The target was a carrier domain-containing protein from Actinomycetes, or possibly a single domain of it.

Target sequence: MINTIVDQLRQQGCGIGPDEYEADLIGAGLNSVTMVRLLSVLEEEFDVEFAVARLFREPVTVARLAAEIVSQHGRAVTLP

Its site was largely helical, with hydrophobic side chains from Val33, Val36, Leu39, Val52 and Phe56 interspersed with polar ones, including Ser40, the acidic Glu43 and Glu44, and the basic Arg37 and Arg57. The starting design, a 91-residue minibinder, met this surface mainly with its first two helices.

Starting binder sequence: SRDYYNLFKTLLAFIDAFKEIVKEDGDKKLQKRALRWIKDLIKEIVEDDEIYDRAINIIDNVEEILDEDDYDEDEIIDKLEEVHDIIKKKS

Structure prediction before any mutation:
């Protein structure tokens, strides 16, 4: 999950290291076009629909994107 | 409130992003997703029913224009600037 998000960011020209998964992506320099493209690719890849009004009430981070995808689509049926 | 300010900044950023996307990227899925997100943000920011209805109607018109085989990008950009202006006047 996080690796896929990082790979998509890298394809968009944005390198994110493991110590930056909690960093505000916009605060780290991600422009709005790149953010919109990232969200679109993630919706396609994981077959989810982001509630952006909820998502953007707080800083958007790699960790939060991963948690939202897990919550909507990869939810926990694999947990014991 | 802080939530309103964050969402308003986000709406403006998404509108600006969409203007660039419509000029440079014919990806219809990307365009339609971005319009859905803009409507989602408008729904949470705008409390005045008249302003909300005007803004949503404009976005719906943009979506209809995008469904045409031959659309005018400048018309789309003008409509998005109108949405920005009517929401900014409310705030």
């Amino acid at each position: 999950m996080i690796n896929t998000i990082v790979d998509q960011l890298r394809q968009q020209g944005c390198g994110i290291g493991p110590d930056e998964y909690e960093a505000d992506l916009i605060g780290a320099g991600l422009n709005s076009v790149t953010m919109v493209r990232l969200l679109s690719v993630l919706e396609e890849e994981f077959d989810v629909e982001f509630a952006v009004a909820r998502l953007f009430r707080e800083p958007v981070t790699v960790a939060r994107l991963a948690a939202e995808i897990v919550s909507q689509h990869g939810r926990a049926v694999t947990l014991p | 409130s802080r939530d309103y300010y964050n969402l308003f900044k986000t709406l403006l950023a998404f509108i600006d992003a969409f203007k660039e996307i419509v000029k440079e990227d014919g990806d219809k899925k990307l365009q339609k997703r971005a319009l859905r997100w803009i409507k989602d943000l408008i729904k949470e920011i705008v409390e005045d029913d008249e302003i909300y209805d005007r803004a949503i109607n404009i976005i719906d018109n943009v979506e209809e224009i995008l469904d045409e085989d031959d659309y005018d990008e400048d018309e789309i950009i003008d409509k998005l600037e109108e949405v920005h202006d009517i929401i900014k006047k409310k705030s």

All structures and outcomes described here were computed rather than measured, and real binding may differ.

The first mutant changed the binder's glutamate 20 to glutamine, aspartate 25 to phenylalanine and arginine 36 to serine. Glu20, on helix 1, had touched target Val33, while Asp25 in the loop and Arg36 on helix 2 had formed salt bridges with target Arg37 and Glu43, respectively. The mutations were predicted to leave the binder about as able to bind. Both bridges vanished, but binder Glu24 paired with target Arg37, perhaps compensating. The starting design remained the running best.

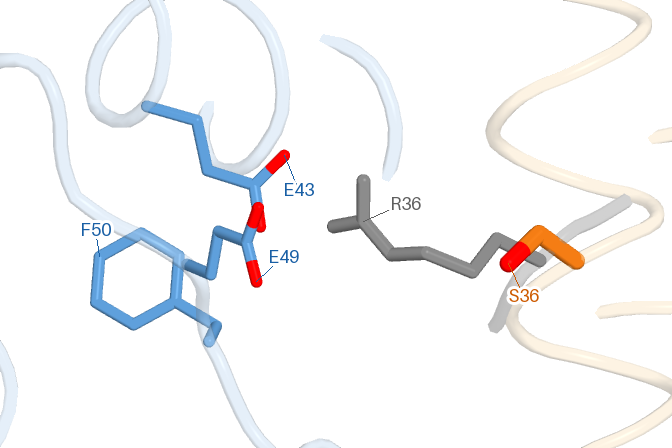
Arginine 36 to serine beside target Glu43, Glu49 and Phe50, with the old side chain gray, the new one orange and target residues blue. The close-ups each come from a single predicted structure, whose polar contacts are dashed; the text follows the consensus of the predictions, so the two can differ.

On helix 2, arginine 33 to histidine was combined with alanine 34 to tryptophan and glutamate 44 to tryptophan. Arg33 had hydrogen-bonded to target Ser40 and bridged target Glu43 and Glu44, Ala34 had grazed target Val36, and the binder's own Glu44 had paired with target Arg57. Predicted binding worsened sharply. His33 hydrogen-bonded to both glutamates and the tryptophans found contacts, but the salt bridges disappeared and helix 1 lost some packing. Lost charge pairing and added bulk may both have contributed.

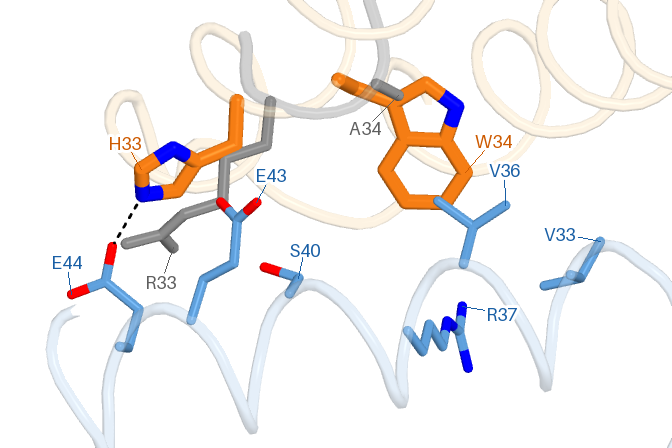
Arginine 33 to histidine and alanine 34 to tryptophan, with target Val36, Ser40, Glu43 and Glu44.

Next came lysine 29 to asparagine, leucine 30 to methionine and tryptophan 37 to tyrosine. Lys29 had paired with target Glu44, Leu30 had rested on target Val36 and Arg37, and Trp37 had lain across target Val36, Leu39, Ser40, Glu43 and Val52. Computationally, this mutant bound comparably to the running best. Asn29 lost the salt bridge, but Tyr37 kept most of tryptophan's packing and its hydrogen bond to target Glu43, suggesting that a smaller polar ring could serve.

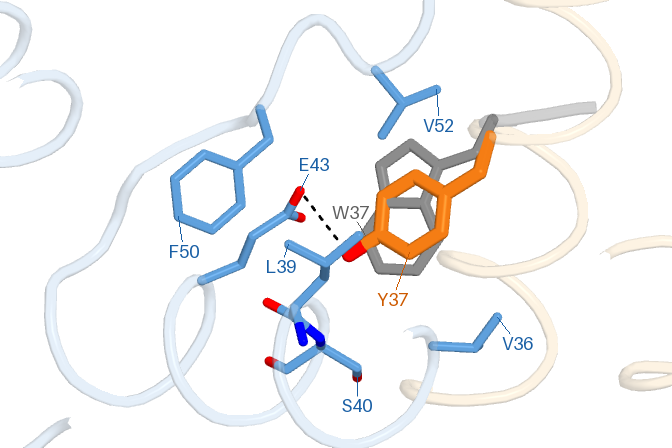
Tryptophan 37 to tyrosine among target Val36, Leu39, Glu43 and Val52.

Another mutant carried alanine 13 to asparagine, isoleucine 21 to valine and lysine 29 to leucine. The original residues had supplied a backbone hydrogen bond to target Ser32, packing against target Val36 and the bridge to target Glu44. Relative to the running best, modelled binding persisted essentially unchanged. All three replacements only brushed the target, so those contacts seemed dispensable, although binder Glu24 again picked up target Arg37.

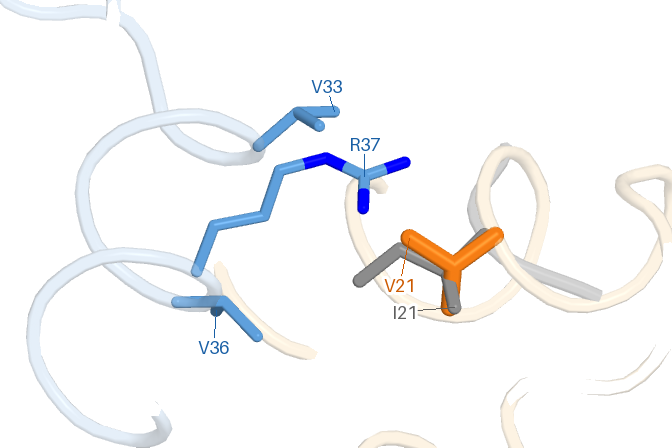
Isoleucine 21 to valine near target Val33, Val36 and Arg37.

Alanine 17 to methionine was tried with leucine 30 to phenylalanine and arginine 36 to glutamate. Ala17 had sat against target Ser32, Val33 and Val36, Leu30 against target Val36 and Arg37, and Arg36 opposite target Glu43. This variant was predicted to be a much weaker binder. Met17 and Phe30 kept those neighbors, but Glu36 made no lasting contact, binder Ile21 left target Val36, and binder Arg33 left target Ser40. The larger side chains may have wedged the surfaces apart.

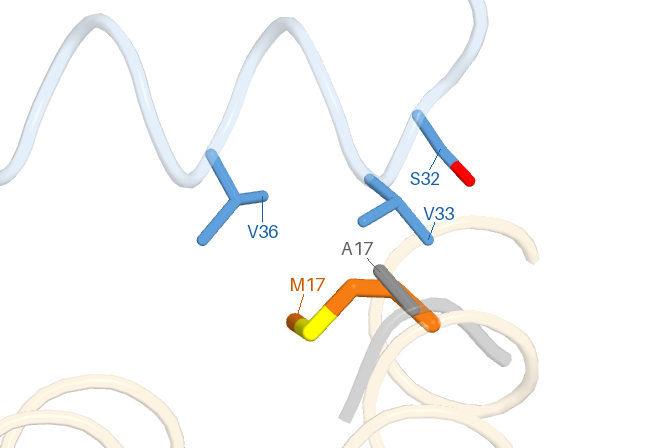
Alanine 17 to methionine against target Ser32, Val33 and Val36.

Alanine 17 to leucine, leucine 30 to alanine and arginine 33 to valine altered two contacts with target Val36 and the bridges to target Glu43 and Glu44. Computed affinity decreased greatly. The binder could not be placed reliably, so its new contacts were unknown, though crowding at position 17 and the lost positive charge were plausible causes.

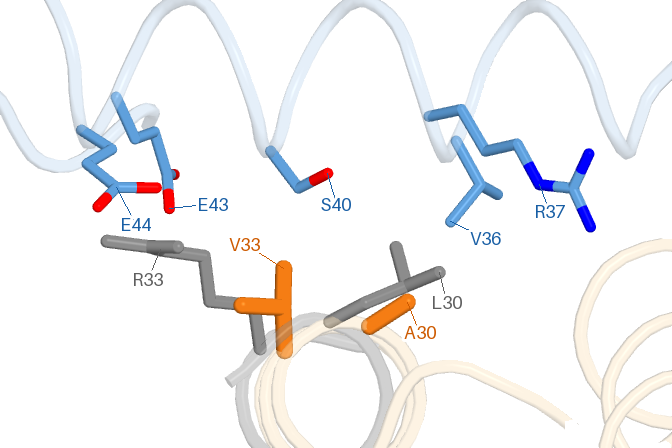
Arginine 33 to valine and leucine 30 to alanine, with target Val36, Arg37, Glu43 and Glu44.

The following mutant joined phenylalanine 14 to tryptophan with arginine 33 to glutamine and tryptophan 37 to aspartate. Phe14, on helix 1, had nestled among target Val36, Leu39 and Phe56, while Arg33 and Trp37 had both engaged target Glu43. These mutations were expected to leave the binder far less able to bind. Trp14 reached additional hydrophobic residues, but Gln33 offered no salt bridges and Asp37 touched only target Val52. Wider contact at one position apparently could not offset the losses beside it.

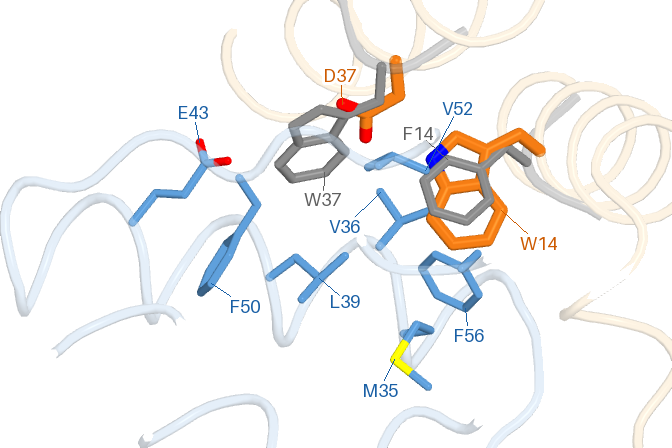
Phenylalanine 14 to tryptophan and tryptophan 37 to aspartate, with target Val36, Leu39, Val52 and Phe56.

Leucine 7 to isoleucine, leucine 41 to asparagine and glutamate 44 to methionine changed binder residues gathered around target Ala53, which between them had also reached target Val52, Phe56 and Arg57. Predicted binding worsened. Each replacement retained only target Ala53, so thinner hydrophobic packing, possibly with the lost bridge to target Arg57, was the likely cause.

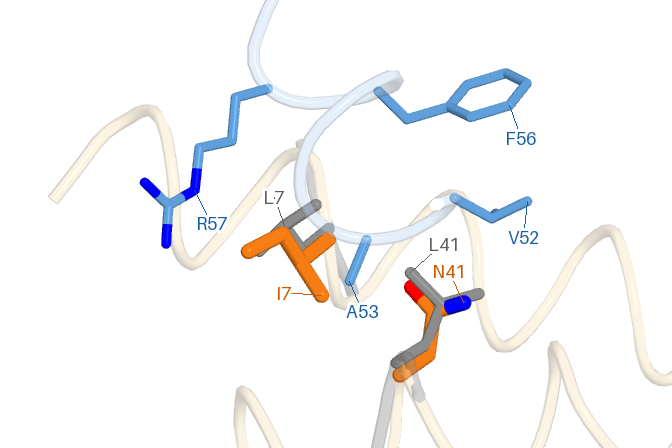
Leucine 7 to isoleucine and leucine 41 to asparagine, with target Val52, Ala53, Phe56 and Arg57.

Leucine 30 to isoleucine came with aspartate 40 to glutamate and glutamate 44 to alanine. Leu30 had leaned on target Val36 and Arg37, Asp40 had scarcely reached target Val52 and Ala53, and binder Glu44 had bridged to target Arg57. In the model, the mutant bound comparably to the running best. The longer Glu40 hydrogen-bonded to the backbone of target Val52 and Ala53, perhaps balancing the faint contacts of Ile30 and Ala44.

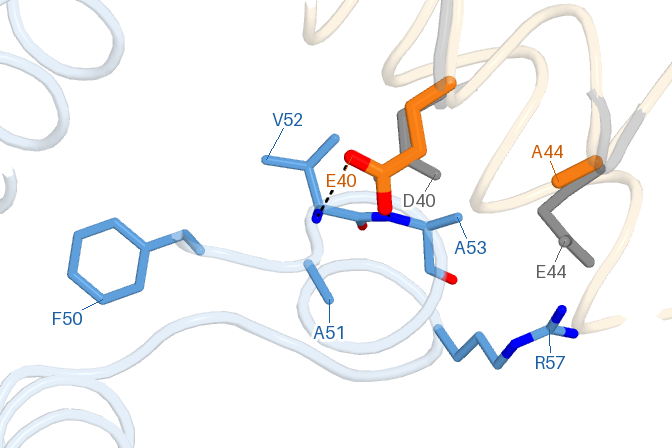
Aspartate 40 to glutamate and glutamate 44 to alanine near target Ala51, Val52, Ala53 and Arg57.

Leucine 7 to methionine, threonine 10 to valine and alanine 34 to serine followed. Leu7 had spanned target Ala53, Phe56 and Arg57, Thr10 had met target Phe56, and Ala34 had skimmed target Val36. Predicted binding stayed about level. Met7 and Val10 both touched target Phe56, and binder Tyr4 gained target Glu58 and Pro59, which may have offset binder Asp3 losing its bridge to target Arg57.

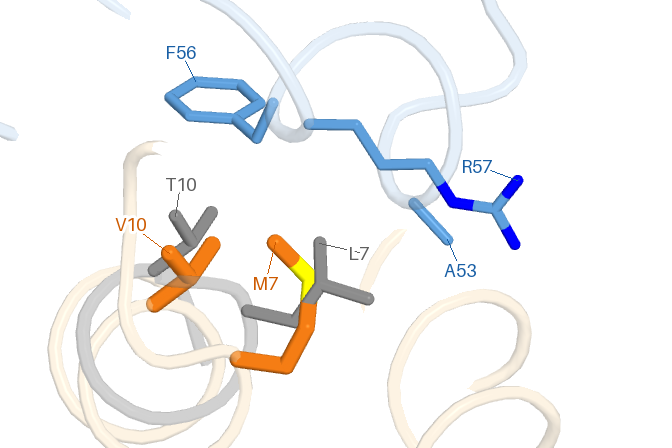
Leucine 7 to methionine and threonine 10 to valine beside target Ala53, Phe56 and Arg57.

Leucine 30 to tryptophan, arginine 33 to tryptophan and tryptophan 37 to isoleucine reshaped the face of helix 2 that had covered target Val36, Ser40 and Glu43. The result was a far weaker binder by prediction. No dependable arrangement of the complex emerged, so contacts could not explain the decline.

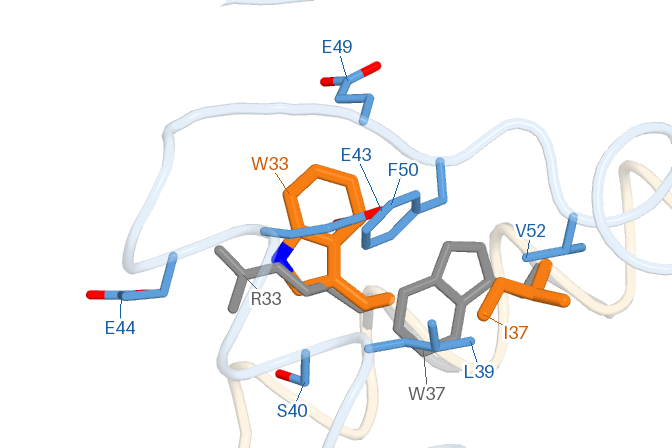
Tryptophan 37 to isoleucine and arginine 33 to tryptophan, overlaid on the running best's pose near target Leu39, Ser40, Glu43 and Glu44.

Glutamate 20 to phenylalanine, aspartate 25 to proline and arginine 33 to tyrosine replaced the respective partners of target Val33, Arg37 and the Glu43 and Glu44 pair. Modelled affinity decreased. Phe20 still touched target Val33, Pro25 made no stable contact, and Tyr33 met only target Ser40. Since an earlier mutant had tolerated losing Asp25, the missing arginine was the likelier cause.

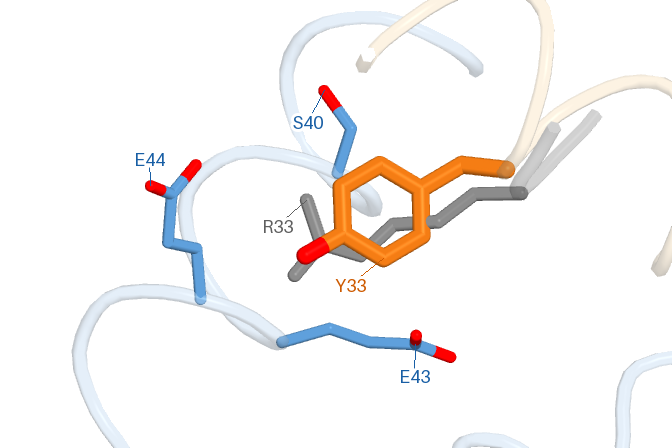
Arginine 33 to tyrosine facing target Ser40, Glu43 and Glu44.

Phenylalanine 14 to leucine and alanine 17 to serine, both at contacts with target Val36, were combined with arginine 33 to glutamate, opposite the target's acidic pair. The mutations were predicted to leave the binder much less able to bind. Its placement was too uncertain to assign contacts, but an acid facing two acids would be expected to meet repulsion.

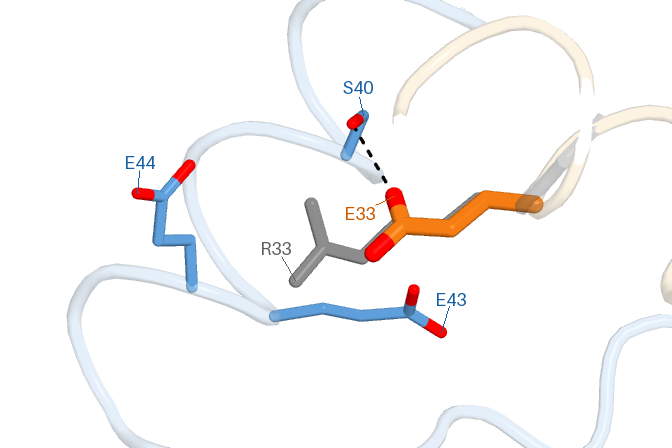
Arginine 33 to glutamate with target Ser40, Glu43 and Glu44.

Lysine 29 to isoleucine, tryptophan 37 to glutamine and glutamate 44 to alanine altered the bridges to target Glu44 and Arg57 and the ring lying over target Leu39. Computed binding held. Ile29 rested against target Glu44, Ala44 only grazed target Ala53, and Gln37 hydrogen-bonded to target Ser40 while touching target Val52. Position 37 thus seemed able to manage with a neutral polar side chain.

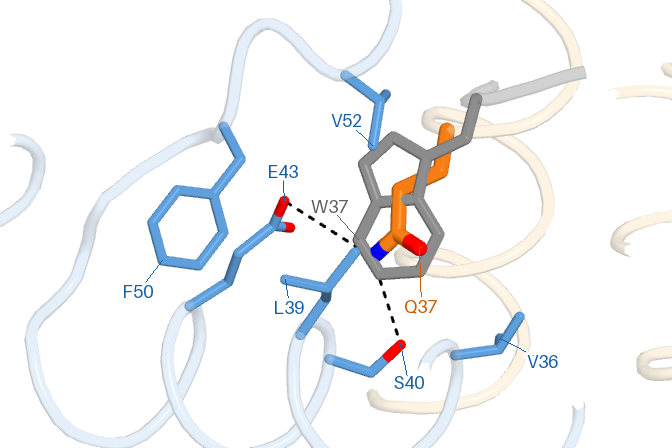
Tryptophan 37 to glutamine near target Leu39, Ser40, Glu43 and Val52.

Phenylalanine 14 to isoleucine was tested with leucine 30 to methionine and arginine 33 to glutamate. Phe14 had contacted target Val36, Leu39 and Phe56, Leu30 target Val36 and Arg37, and Arg33 the acidic pair. Computationally, this mutant bound very unfavorably compared with the running best. Ile14 kept only target Val36, and Glu33 sat near the like charge of target Glu43. Met30 had been tolerated before, which pointed to the other two mutations.

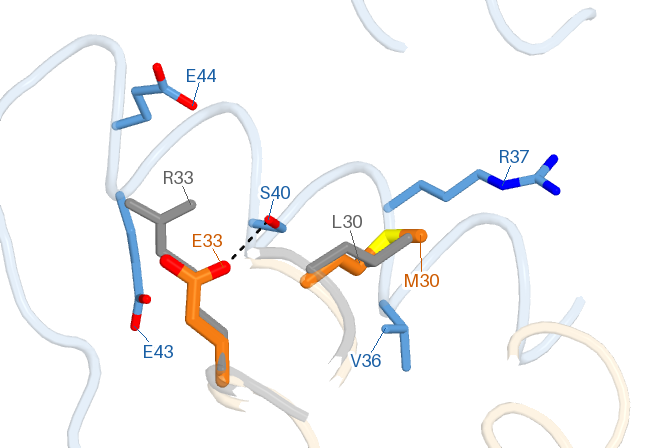
Arginine 33 to glutamate and leucine 30 to methionine, with target Val36, Arg37, Ser40 and Glu43.

Phenylalanine 14 to tyrosine, alanine 17 to serine and leucine 30 to phenylalanine changed three residues that had surrounded target Val36. Relative to the running best, predicted binding deteriorated markedly. Tyr14 lost target Leu39, Ser17 engaged only target Val33, and Phe30 added target Ser40. Burying hydroxyl groups on a hydrophobic surface may have been costly, as may the bulk of Phe30.

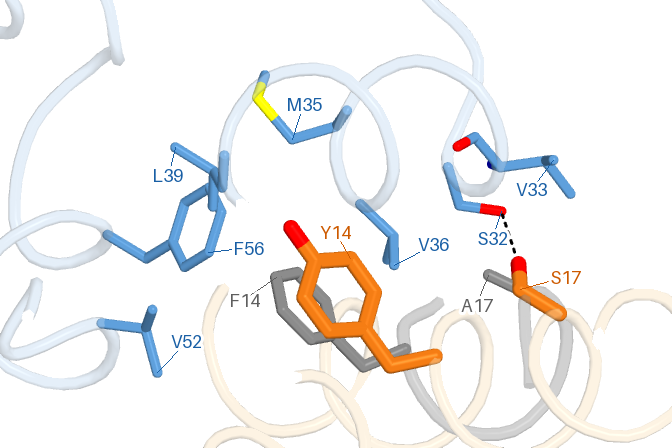
Phenylalanine 14 to tyrosine and alanine 17 to serine among target Val33, Val36, Leu39 and Phe56.

Aspartate 3 to alanine and asparagine 6 to arginine, early in helix 1, accompanied tryptophan 37 to tyrosine. Asp3 had bridged to target Arg57, Asn6 had hardly reached target Phe56 and Arg57, and Trp37 had covered target Leu39 and its neighbors. This mutant was predicted to be a stronger binder and became the running best. Arg6 stretched along target Phe56, Arg57, Glu58 and Pro59, hydrogen-bonding to the Arg57 backbone. Tyr37 bonded to target Glu43 and the backbone of target Ser40, and binder Phe14 gained target Met35. Because Tyr37 had already appeared in a neutral mutant, Arg6 was a plausible contributor, though no mutant isolated it.

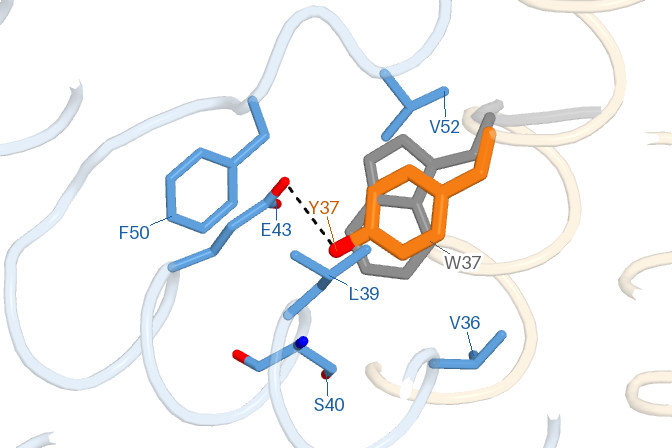
Tryptophan 37 to tyrosine beside target Leu39, Ser40, Glu43 and Val52.

To that design were added isoleucine 59 to leucine in helix 3, and glutamate 73 to lysine and lysine 90 to serine in helix 4. None of the old residues had made sustained contact with the target. Predicted affinity increased, making this mutant the running best. The new residues also stayed clear of the target, so contacts did not explain the gain.

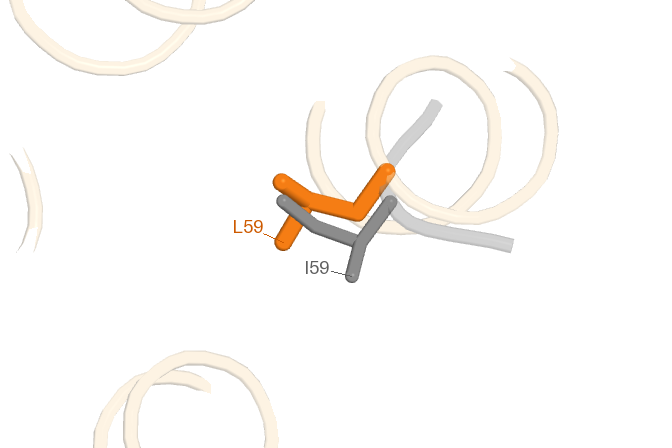
Isoleucine 59 to leucine, with no target residue near enough to show.

This was the best design overall, carrying Ala3, Arg6, Tyr37, Leu59, Lys73 and Ser90. Its interface was modelled with confidence, and it was predicted to bind better than the start.

Final binder sequence: SRAYYRLFKTLLAFIDAFKEIVKEDGDKKLQKRALRYIKDLIKEIVEDDEIYDRAINILDNVEEILDEDDYDKDEIIDKLEEVHDIIKKSS

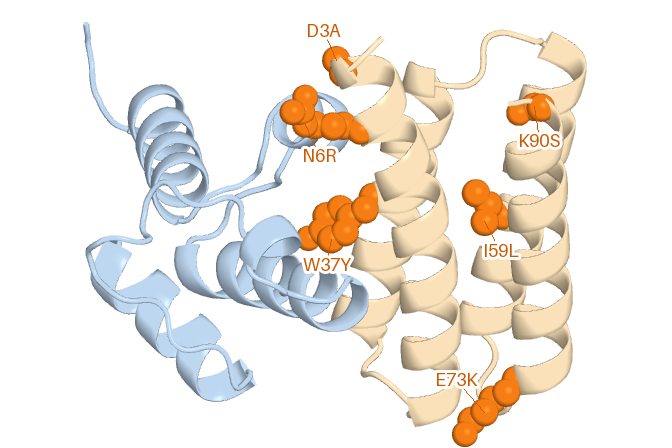
The whole final complex, with the target pale blue, the binder pale orange and side chains that differ from the start as orange spheres.

Taken together, the predictions favored a binder that covered the target's hydrophobic patch and met its acidic pair with a positive charge. That meant arginine at binder position 33 for target Glu43 and Glu44, phenylalanine at 14 for target Val36, Leu39 and Phe56, and a small alanine at 17 beside target Ser32 and Val33. Every mutant that replaced one of these fared worse, although always alongside other mutations. Binder position 37 suited a neutral hydrogen-bond donor that could also pack, whether tyrosine, tryptophan or glutamine, and position 30 accepted leucine, methionine or isoleucine. Around target Val52 to Pro59, the favored designs kept leucines at binder positions 7 and 41 and placed a long arginine at 6.

The predictions were forgiving of losing salt bridges from binder positions 3, 25, 29, 36 and 44, at least a few at a time. They disfavored combinations that removed or reversed the charge at 33, put aspartate or isoleucine at 37, enlarged 17, set an aromatic ring at 30 or 34, or thinned the hydrophobic packing at 7, 14 and 41.